# Shaping a nanobody against an ArnR1-like winged helix-turn-helix protein

The starting design is a 124-residue nanobody that sits mainly against the helices of its target, an ArnR1-like winged helix-turn-helix domain-containing protein.

Target sequence: MSGYIKERGENLNLKGRLKKRRSRAEIIVDILLAAMEEAKKTQIVYKANLNFRRVKKYLPYLEEKGLIVNTGSEYKTTEKGKQFLRVYQRMDEQLK

Starting nanobody: QVQLVESGGGLVQPGGSLRLSCAASGFEFGFYGMNWVRQPPGKGLEWVSGISALGRRTVYADSVEGRFTIIRDNDKKMVYLQMTSLKTEDTAVYYCAKDGPDSSLGGRGEFDHEGQGTQVTVSS

Predicted starting complex, target first:
Amino acid sequence: MSGYIKERGENLNLKGRLKKRRSRAEIIVDILLAAMEEAKKTQIVYKANLNFRRVKKYLPYLEEKGLIVNTGSEYKTTEKGKQFLRVYQRMDEQLK
Amino acid sequence: QVQLVESGGGLVQPGGSLRLSCAASGFEFGFYGMNWVRQPPGKGLEWVSGISALGRRTVYADSVEGRFTIIRDNDKKMVYLQMTSLKTEDTAVYYCAKDGPDSSLGGRGEFDHEGQGTQVTVSS
């Protein structure tokens, strides 16, 4: 049994089509969701649709803020990180 | 304890429509992607569709793209699969599944499914 999933962000192509960009908060949310069950840096890159340069920038910041923890070779969203997600989801719901 | 309860299956003619429902409990529903998988008679599990934790991204197997729509309601902790233009090849037991520790967002990897599933039969 197999299923193939191709995750795509919107892109600015060579013809100048505008691409919808994520806010910093949306990127942080995507990283925290990607690390909910523990995740290697490579898995976070894939699950959050990022690149290694961005992940290397965000992970130390999120660690400093206590939202994510490095457990050796993997990262895991902390209870503070989960609280951040709950607040974001409630705010996001109210703006719908 | 993760609990997933599927419903909404039935017997339909080719070209028909059905809406499957999945009620979730026992975990933080809004933190996980959700999937539909199916098991055709005498075959293994086949991934059908997935939806991200916030519902912003949906993905579909090639065989169902354009005919099936996955929807979630995080307030009600529900996942739905709206199926249209059903074919005999869609006959299967359908399960909803939570993204597991080894699965990626959008349906890759192994899936945690706990329910009995719901039977969909497409026949003349």

Numbering runs sequentially along each chain and follows no antibody scheme. All structures and outcomes here are computed predictions, untested by experiment.

The binder's Phe31 nestles among the target's Leu33, Met36, Lys82, Leu85, Arg86 and Gln89, while binder Tyr32 rests against target Met36 and hydrogen-bonds to Glu37. Salt bridges link binder Glu28 to target Arg86, binder Arg56 to target Glu26 and Asp92, and binder Arg57 to target Glu7. Each round alters the working design, meaning the best so far.

## Round 1: G100A

Consider G100A. Relative to the working design, predicted affinity is neither raised nor lowered. The binder's Gly100 has no lasting contact, and the added methyl group only grazes target Lys47. The pose shifts, bringing binder Pro101 against target Glu37 and parting binder Arg57 from target Glu7. The change is not kept.

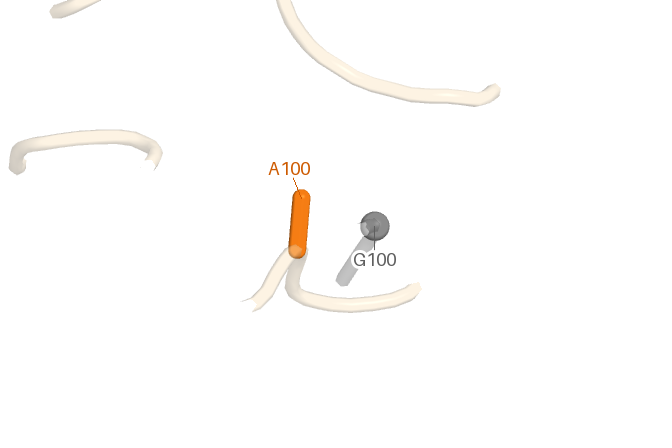
G100A, with the old residue gray and the new one orange; target residues, blue in close-ups, are too distant to be drawn here. Each close-up shows one of several predicted models, with close polar atoms joined by dashes; the description keeps to bonds found in a majority of the models.

## Round 2: L105G

On the matter of L105G, modelled binding is essentially unaffected. Neither leucine nor glycine holds on to the target, so there is probably little to lose. The binder resettles with its Val37 and Phe111 against target Ile5, again giving up the salt bridge to target Glu7. Leucine stays.

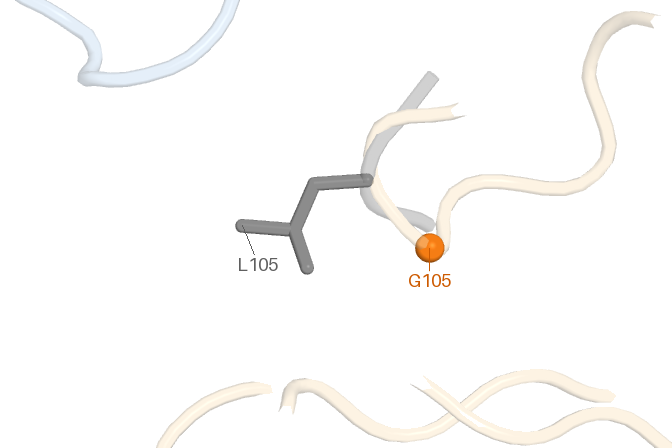
L105G, with no target residue near enough to be drawn.

## Round 3: F31Y and Y32F

If F31Y and Y32F are made, binding is likely to be poorer. The variant cannot be placed reliably, so only the old contacts can guide us. A new hydroxyl may fit badly by target Leu33, Met36 and Leu85, and removing the hydroxyl of binder Tyr32 may cost the hydrogen bond to target Glu37. Either could be responsible, and both are dropped.

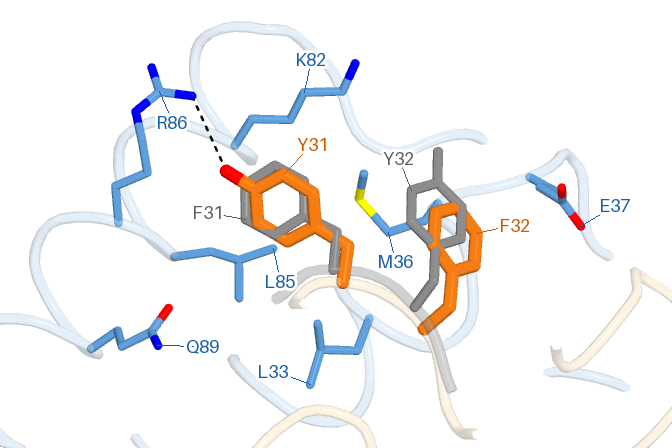
F31Y and Y32F, with target residues including Leu33, Met36, Glu37 and Leu85.

## Round 4: F31D

One would expect the F31D variant to bind far more weakly than the working design. No dependable pose emerges. This lone change shows that the binder's position 31 matters, presumably because a short, charged aspartate cannot cover the nonpolar surface that the ring does and is costly to remove from water. Phenylalanine stays.

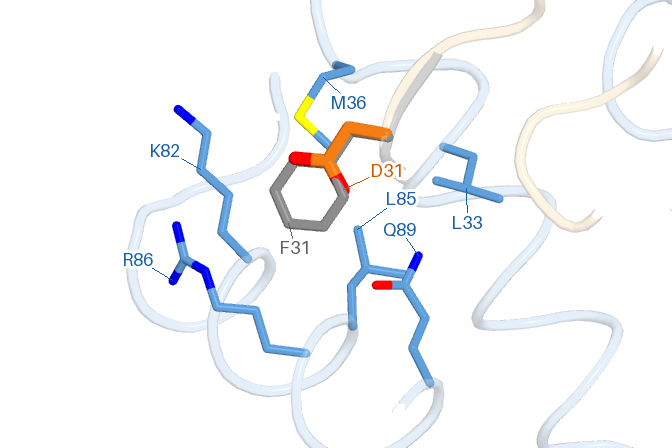
F31D overlaid on the earlier pose, with target Leu33, Met36, Lys82, Leu85, Arg86 and Gln89.

## Round 5: R57S and G107A

With R57S and G107A, predicted binding holds steady. The pose shifts, and binder Ser57 finds nothing to replace the arginine's salt bridge to target Glu7. Binder position 107 has no stable partner before or after. The bridge thus appears dispensable, as rounds 1 and 2 also suggest. Neither change is carried forward.

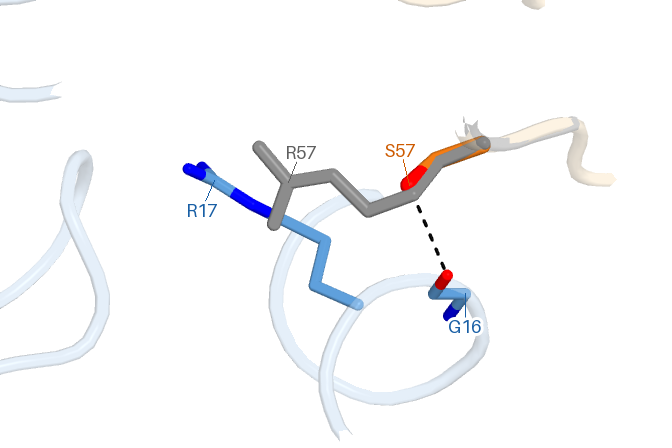
R57S, with target Gly16 and Arg17.

## Round 6: F31W and V59D

Consider F31W with V59D. Computed affinity is greatly lowered, and the binder's placement becomes uncertain. Tryptophan is aromatic but may be too bulky for the site around target Met36 and Leu85. Aspartate, meanwhile, puts a charge where binder Val59 meets the nonpolar target Ile5. The effects cannot be separated, and the pair is discarded.

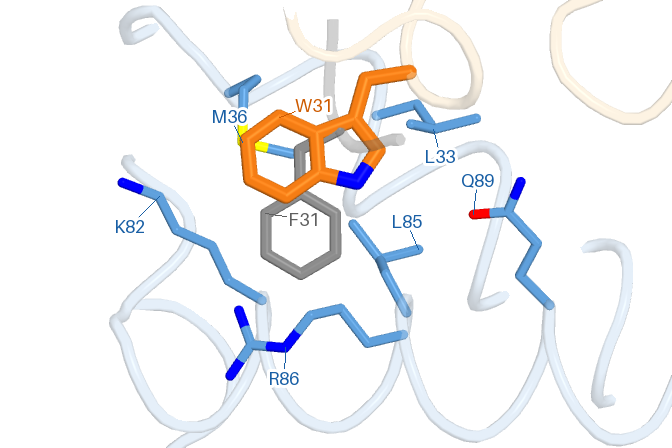
F31W, with target Leu33, Met36, Lys82, Leu85, Arg86 and Gln89.

## Round 7: Y32P and R57V

As for Y32P with R57V, predicted binding suffers. There is no trustworthy pose to inspect. Proline removes the side chain that meets target Met36 and Glu37, and may distort the loop carrying binder Phe31. Since round 5 tolerates losing binder Arg57, proline is the likelier cause, though valine could have its own cost. Neither is kept.

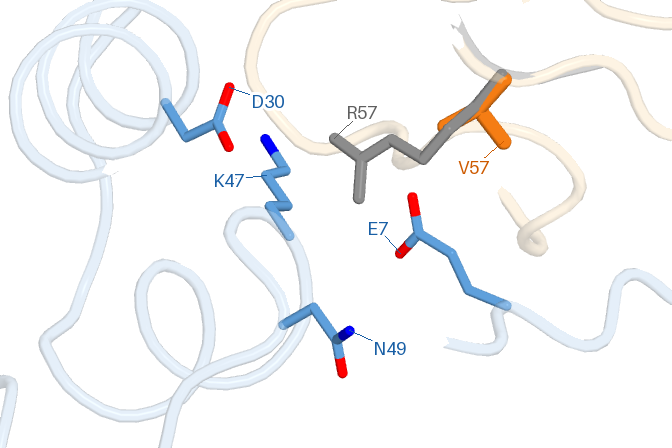
R57V overlaid on the earlier pose, with target Glu7, Asp30, Lys47 and Asn49.

## Round 8: F31R

If F31R is made, binding is likely to be much poorer. The new contacts cannot be read with confidence. Arginine would bring a positive charge to a largely nonpolar site bordered by the target's Lys82 and Arg86, so repulsion may compound the loss of the ring. The working design stands.

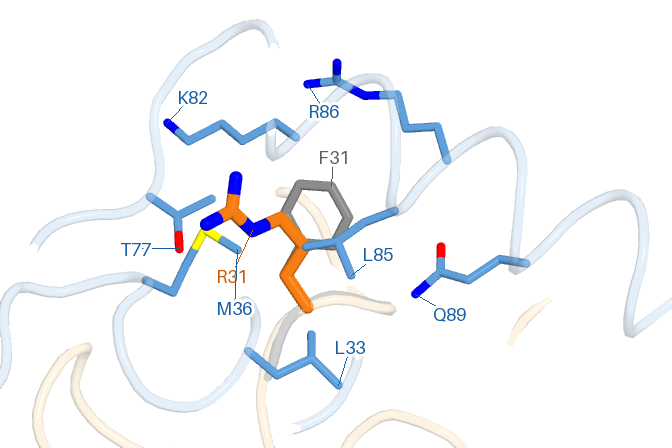
F31R overlaid on the earlier pose, with target residues including Met36, Lys82, Leu85 and Arg86.

## Round 9: F31M and G106I

One would expect the variant with F31M and G106I to bind more weakly. It has no well-defined position on the target. Methionine is nonpolar but lacks phenylalanine's flat, rigid face, while isoleucine adds bulk where binder Gly106 only brushes target Ile5. Either might explain the loss, and both are set aside.

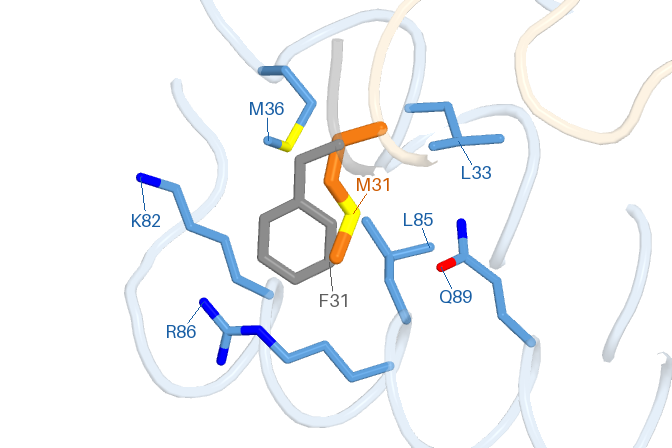
F31M, with target Leu33, Met36, Lys82, Leu85, Arg86 and Gln89.

## Round 10: R56K and L105Y

With R56K and L105Y, modelled binding stays about level. Binder Arg56 forms salt bridges with target Glu26 and Asp92 and a hydrogen bond to Tyr88, whereas lysine merely skims these residues. Binder Tyr105, unlike the leucine, lies against target Asn11, Tyr46 and Lys47.

In the shifted pose, binder Arg57 leaves target Glu7 for Gly16, and binder Val59 reaches target Leu12 and Lys15. Gains and losses may cancel. Neither change is kept.

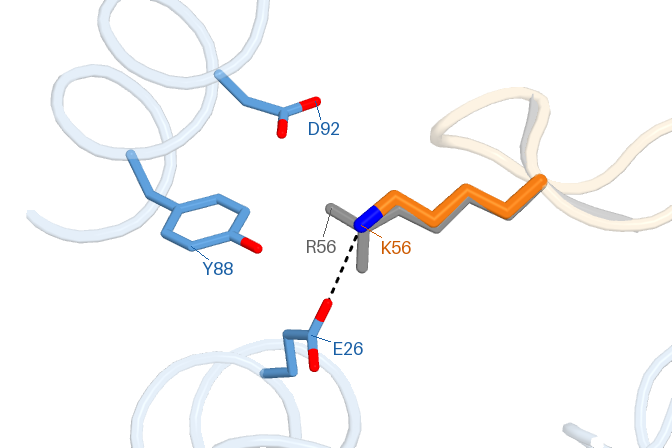
R56K, with target Glu26, Tyr88 and Asp92.

## Round 11: F31Y and R108S

Consider F31Y with R108S. Predicted affinity falls sharply, and no reliable pose is found. Serine is probably too short to replace binder Arg108, which leans on target Ile5 and hydrogen-bonds to Tyr46. That may explain the steeper fall than in round 3, although F31Y is not tested alone. Both changes are dropped.

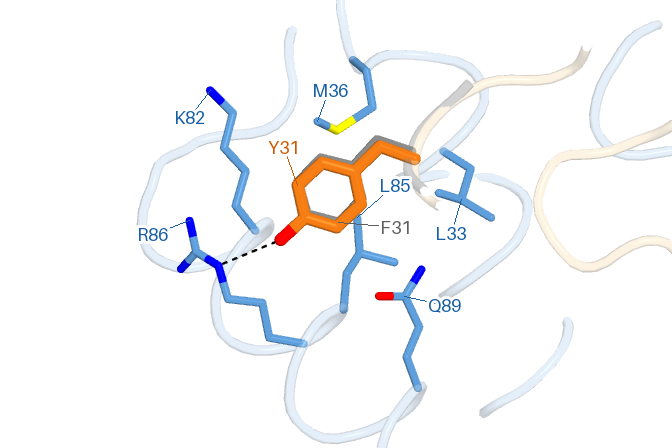
F31Y, with target Leu33, Met36, Lys82, Leu85, Arg86 and Gln89.

## Round 12: G106K

On the matter of G106K, predicted binding improves. Where the binder's glycine hardly reaches target Ile5, lysine lies against target Glu10. A long, positive side chain plausibly suits this acidic neighbour, although no salt bridge appears. The pose shifts, and binder Arg57 lets go of target Glu7. G106K joins the working design.

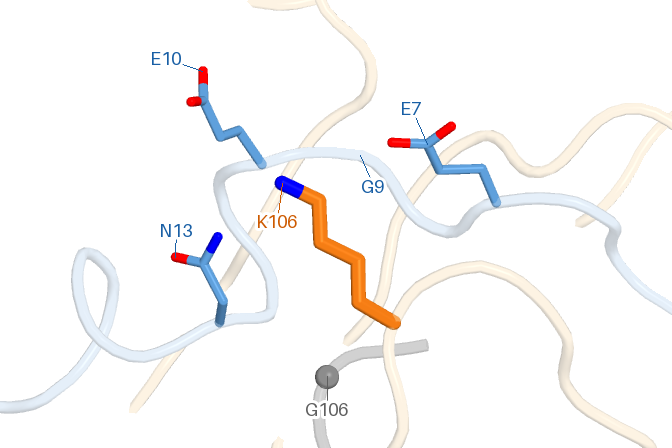
G106K, with target Glu7, Gly9, Glu10 and Asn13.

## Round 13: R56E and V59T

If R56E and V59T are made, binding is likely to be far better. Binder position 56 gives up target Glu26, Tyr88 and Asp92, and its backbone instead hydrogen-bonds to target Glu93, despite bringing like charges close. Binder Thr59 loses the contact that valine makes with target Leu12 in the working design.

As the pose moves, binder Glu28 switches its salt bridge from target Arg86 to Lys82 and meets Met36. Binder Phe31 leaves target Leu33 and takes over from binder Gly30 the backbone hydrogen bond to target Gln89. The local contacts do not explain so large a gain, which may come from this reseating. Both changes are carried forward, and neither can be credited alone.

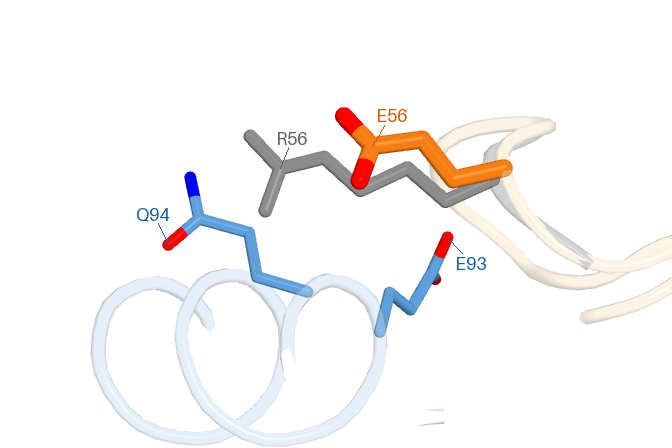
R56E, with target Glu93 and Gln94.

## Round 14: P101G and D102P

One would expect the variant with P101G and D102P to bind more weakly than the working design. Binder Pro101 fits against target Asp30, Leu33 and Lys47, whereas glycine only grazes Leu33. Binder Pro102 takes up target Asp30 and Leu33, where aspartate just brushes Lys47, but the pose shifts and binder Phe111 loses target Tyr4. Moving the proline seems to compensate only in part, and the pair is discarded.

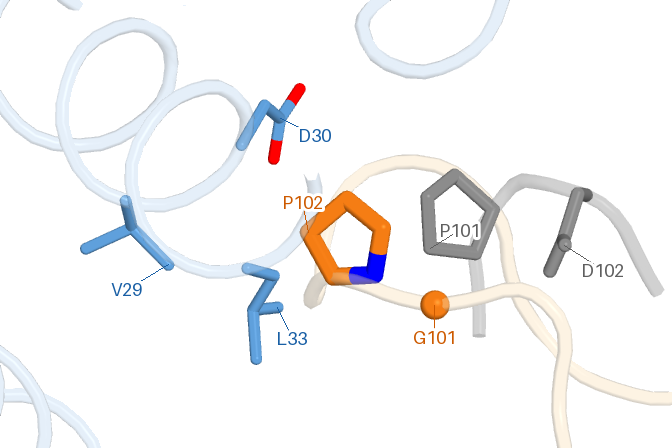
P101G and D102P, with target Val29, Asp30 and Leu33.

## Round 15: L105Y

With L105Y, computed binding holds steady. The pose shifts, trading a glancing contact with target Ile5 for one with target Asn49. The fuller tyrosine contacts of round 10 do not return, which suggests that they depend on the rest of the design. Leucine stays.

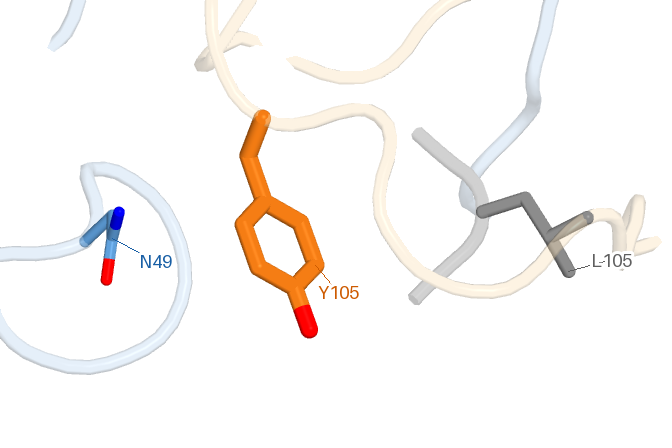
L105Y, with target Asn49.

## Round 16: G109V and F111Y

Consider G109V with F111Y. Relative to the working design, predicted affinity is raised. Binder Gly109 scarcely meets target Tyr4, but in the shifted pose valine settles against target Leu14. The binder's ring at 111 moves from target Gly3 and Tyr4 to Glu7. The new nonpolar contact may help, as may a more polar ring beside glutamate. Both changes are kept, with their separate shares unknown.

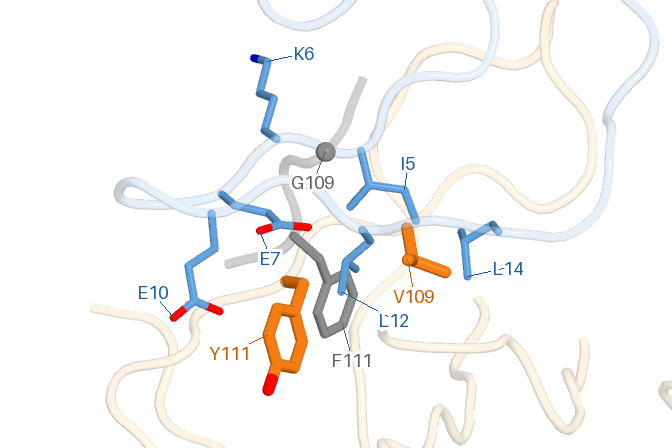
G109V and F111Y, with target Ile5, Lys6, Glu7, Glu10, Leu12 and Leu14.

## The resulting design

The best design overall carries R56E, V59T, G106K, G109V and F111Y. It has a confidently modelled interface and is predicted to bind far better than the start.

Final nanobody: QVQLVESGGGLVQPGGSLRLSCAASGFEFGFYGMNWVRQPPGKGLEWVSGISALGERTTYADSVEGRFTIIRDNDKKMVYLQMTSLKTEDTAVYYCAKDGPDSSLKGRVEYDHEGQGTQVTVSS

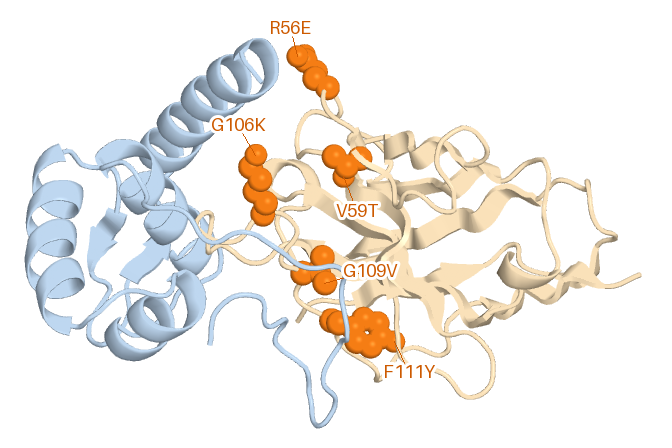
The whole final complex, with the target pale blue, the binder pale orange and side chains that differ from the start as orange spheres.

## What this target wants from a binder

The predictions favor phenylalanine at binder position 31, set against target Met36, Lys82, Leu85 and Arg86. They also favor keeping binder Tyr32, which ends up against target Leu33, and binder Pro101, against target Asp30, Leu33, Ala34 and Lys47, though the evidence for these comes from paired changes.

Polar contacts surround this core in the final model. Binder residues 52 to 56 hydrogen-bond to target Glu93, mostly through their backbone, so loop shape may matter more there than charge pairing. Glutamate at 56 with threonine at 59 is the favored combination. Binder Glu28, Arg57 and Asp102 form salt bridges with target Lys82, Asp92 and Arg22, respectively.

Facing the target's N-terminal loop, the predictions favor lysine at binder position 106, whose backbone finally bonds to target Arg17, and the pairing of nonpolar valine at 109 with tyrosine at 111.

Above all, they argue against replacing binder Phe31. Either charge there is very costly to predicted binding, and every variant with tyrosine, tryptophan or methionine also loses ground, albeit alongside a second change. Proline at binder position 32, aspartate at 59, serine at 108 and moving the proline from 101 to 102 also appear only in disfavored pairs and are best avoided.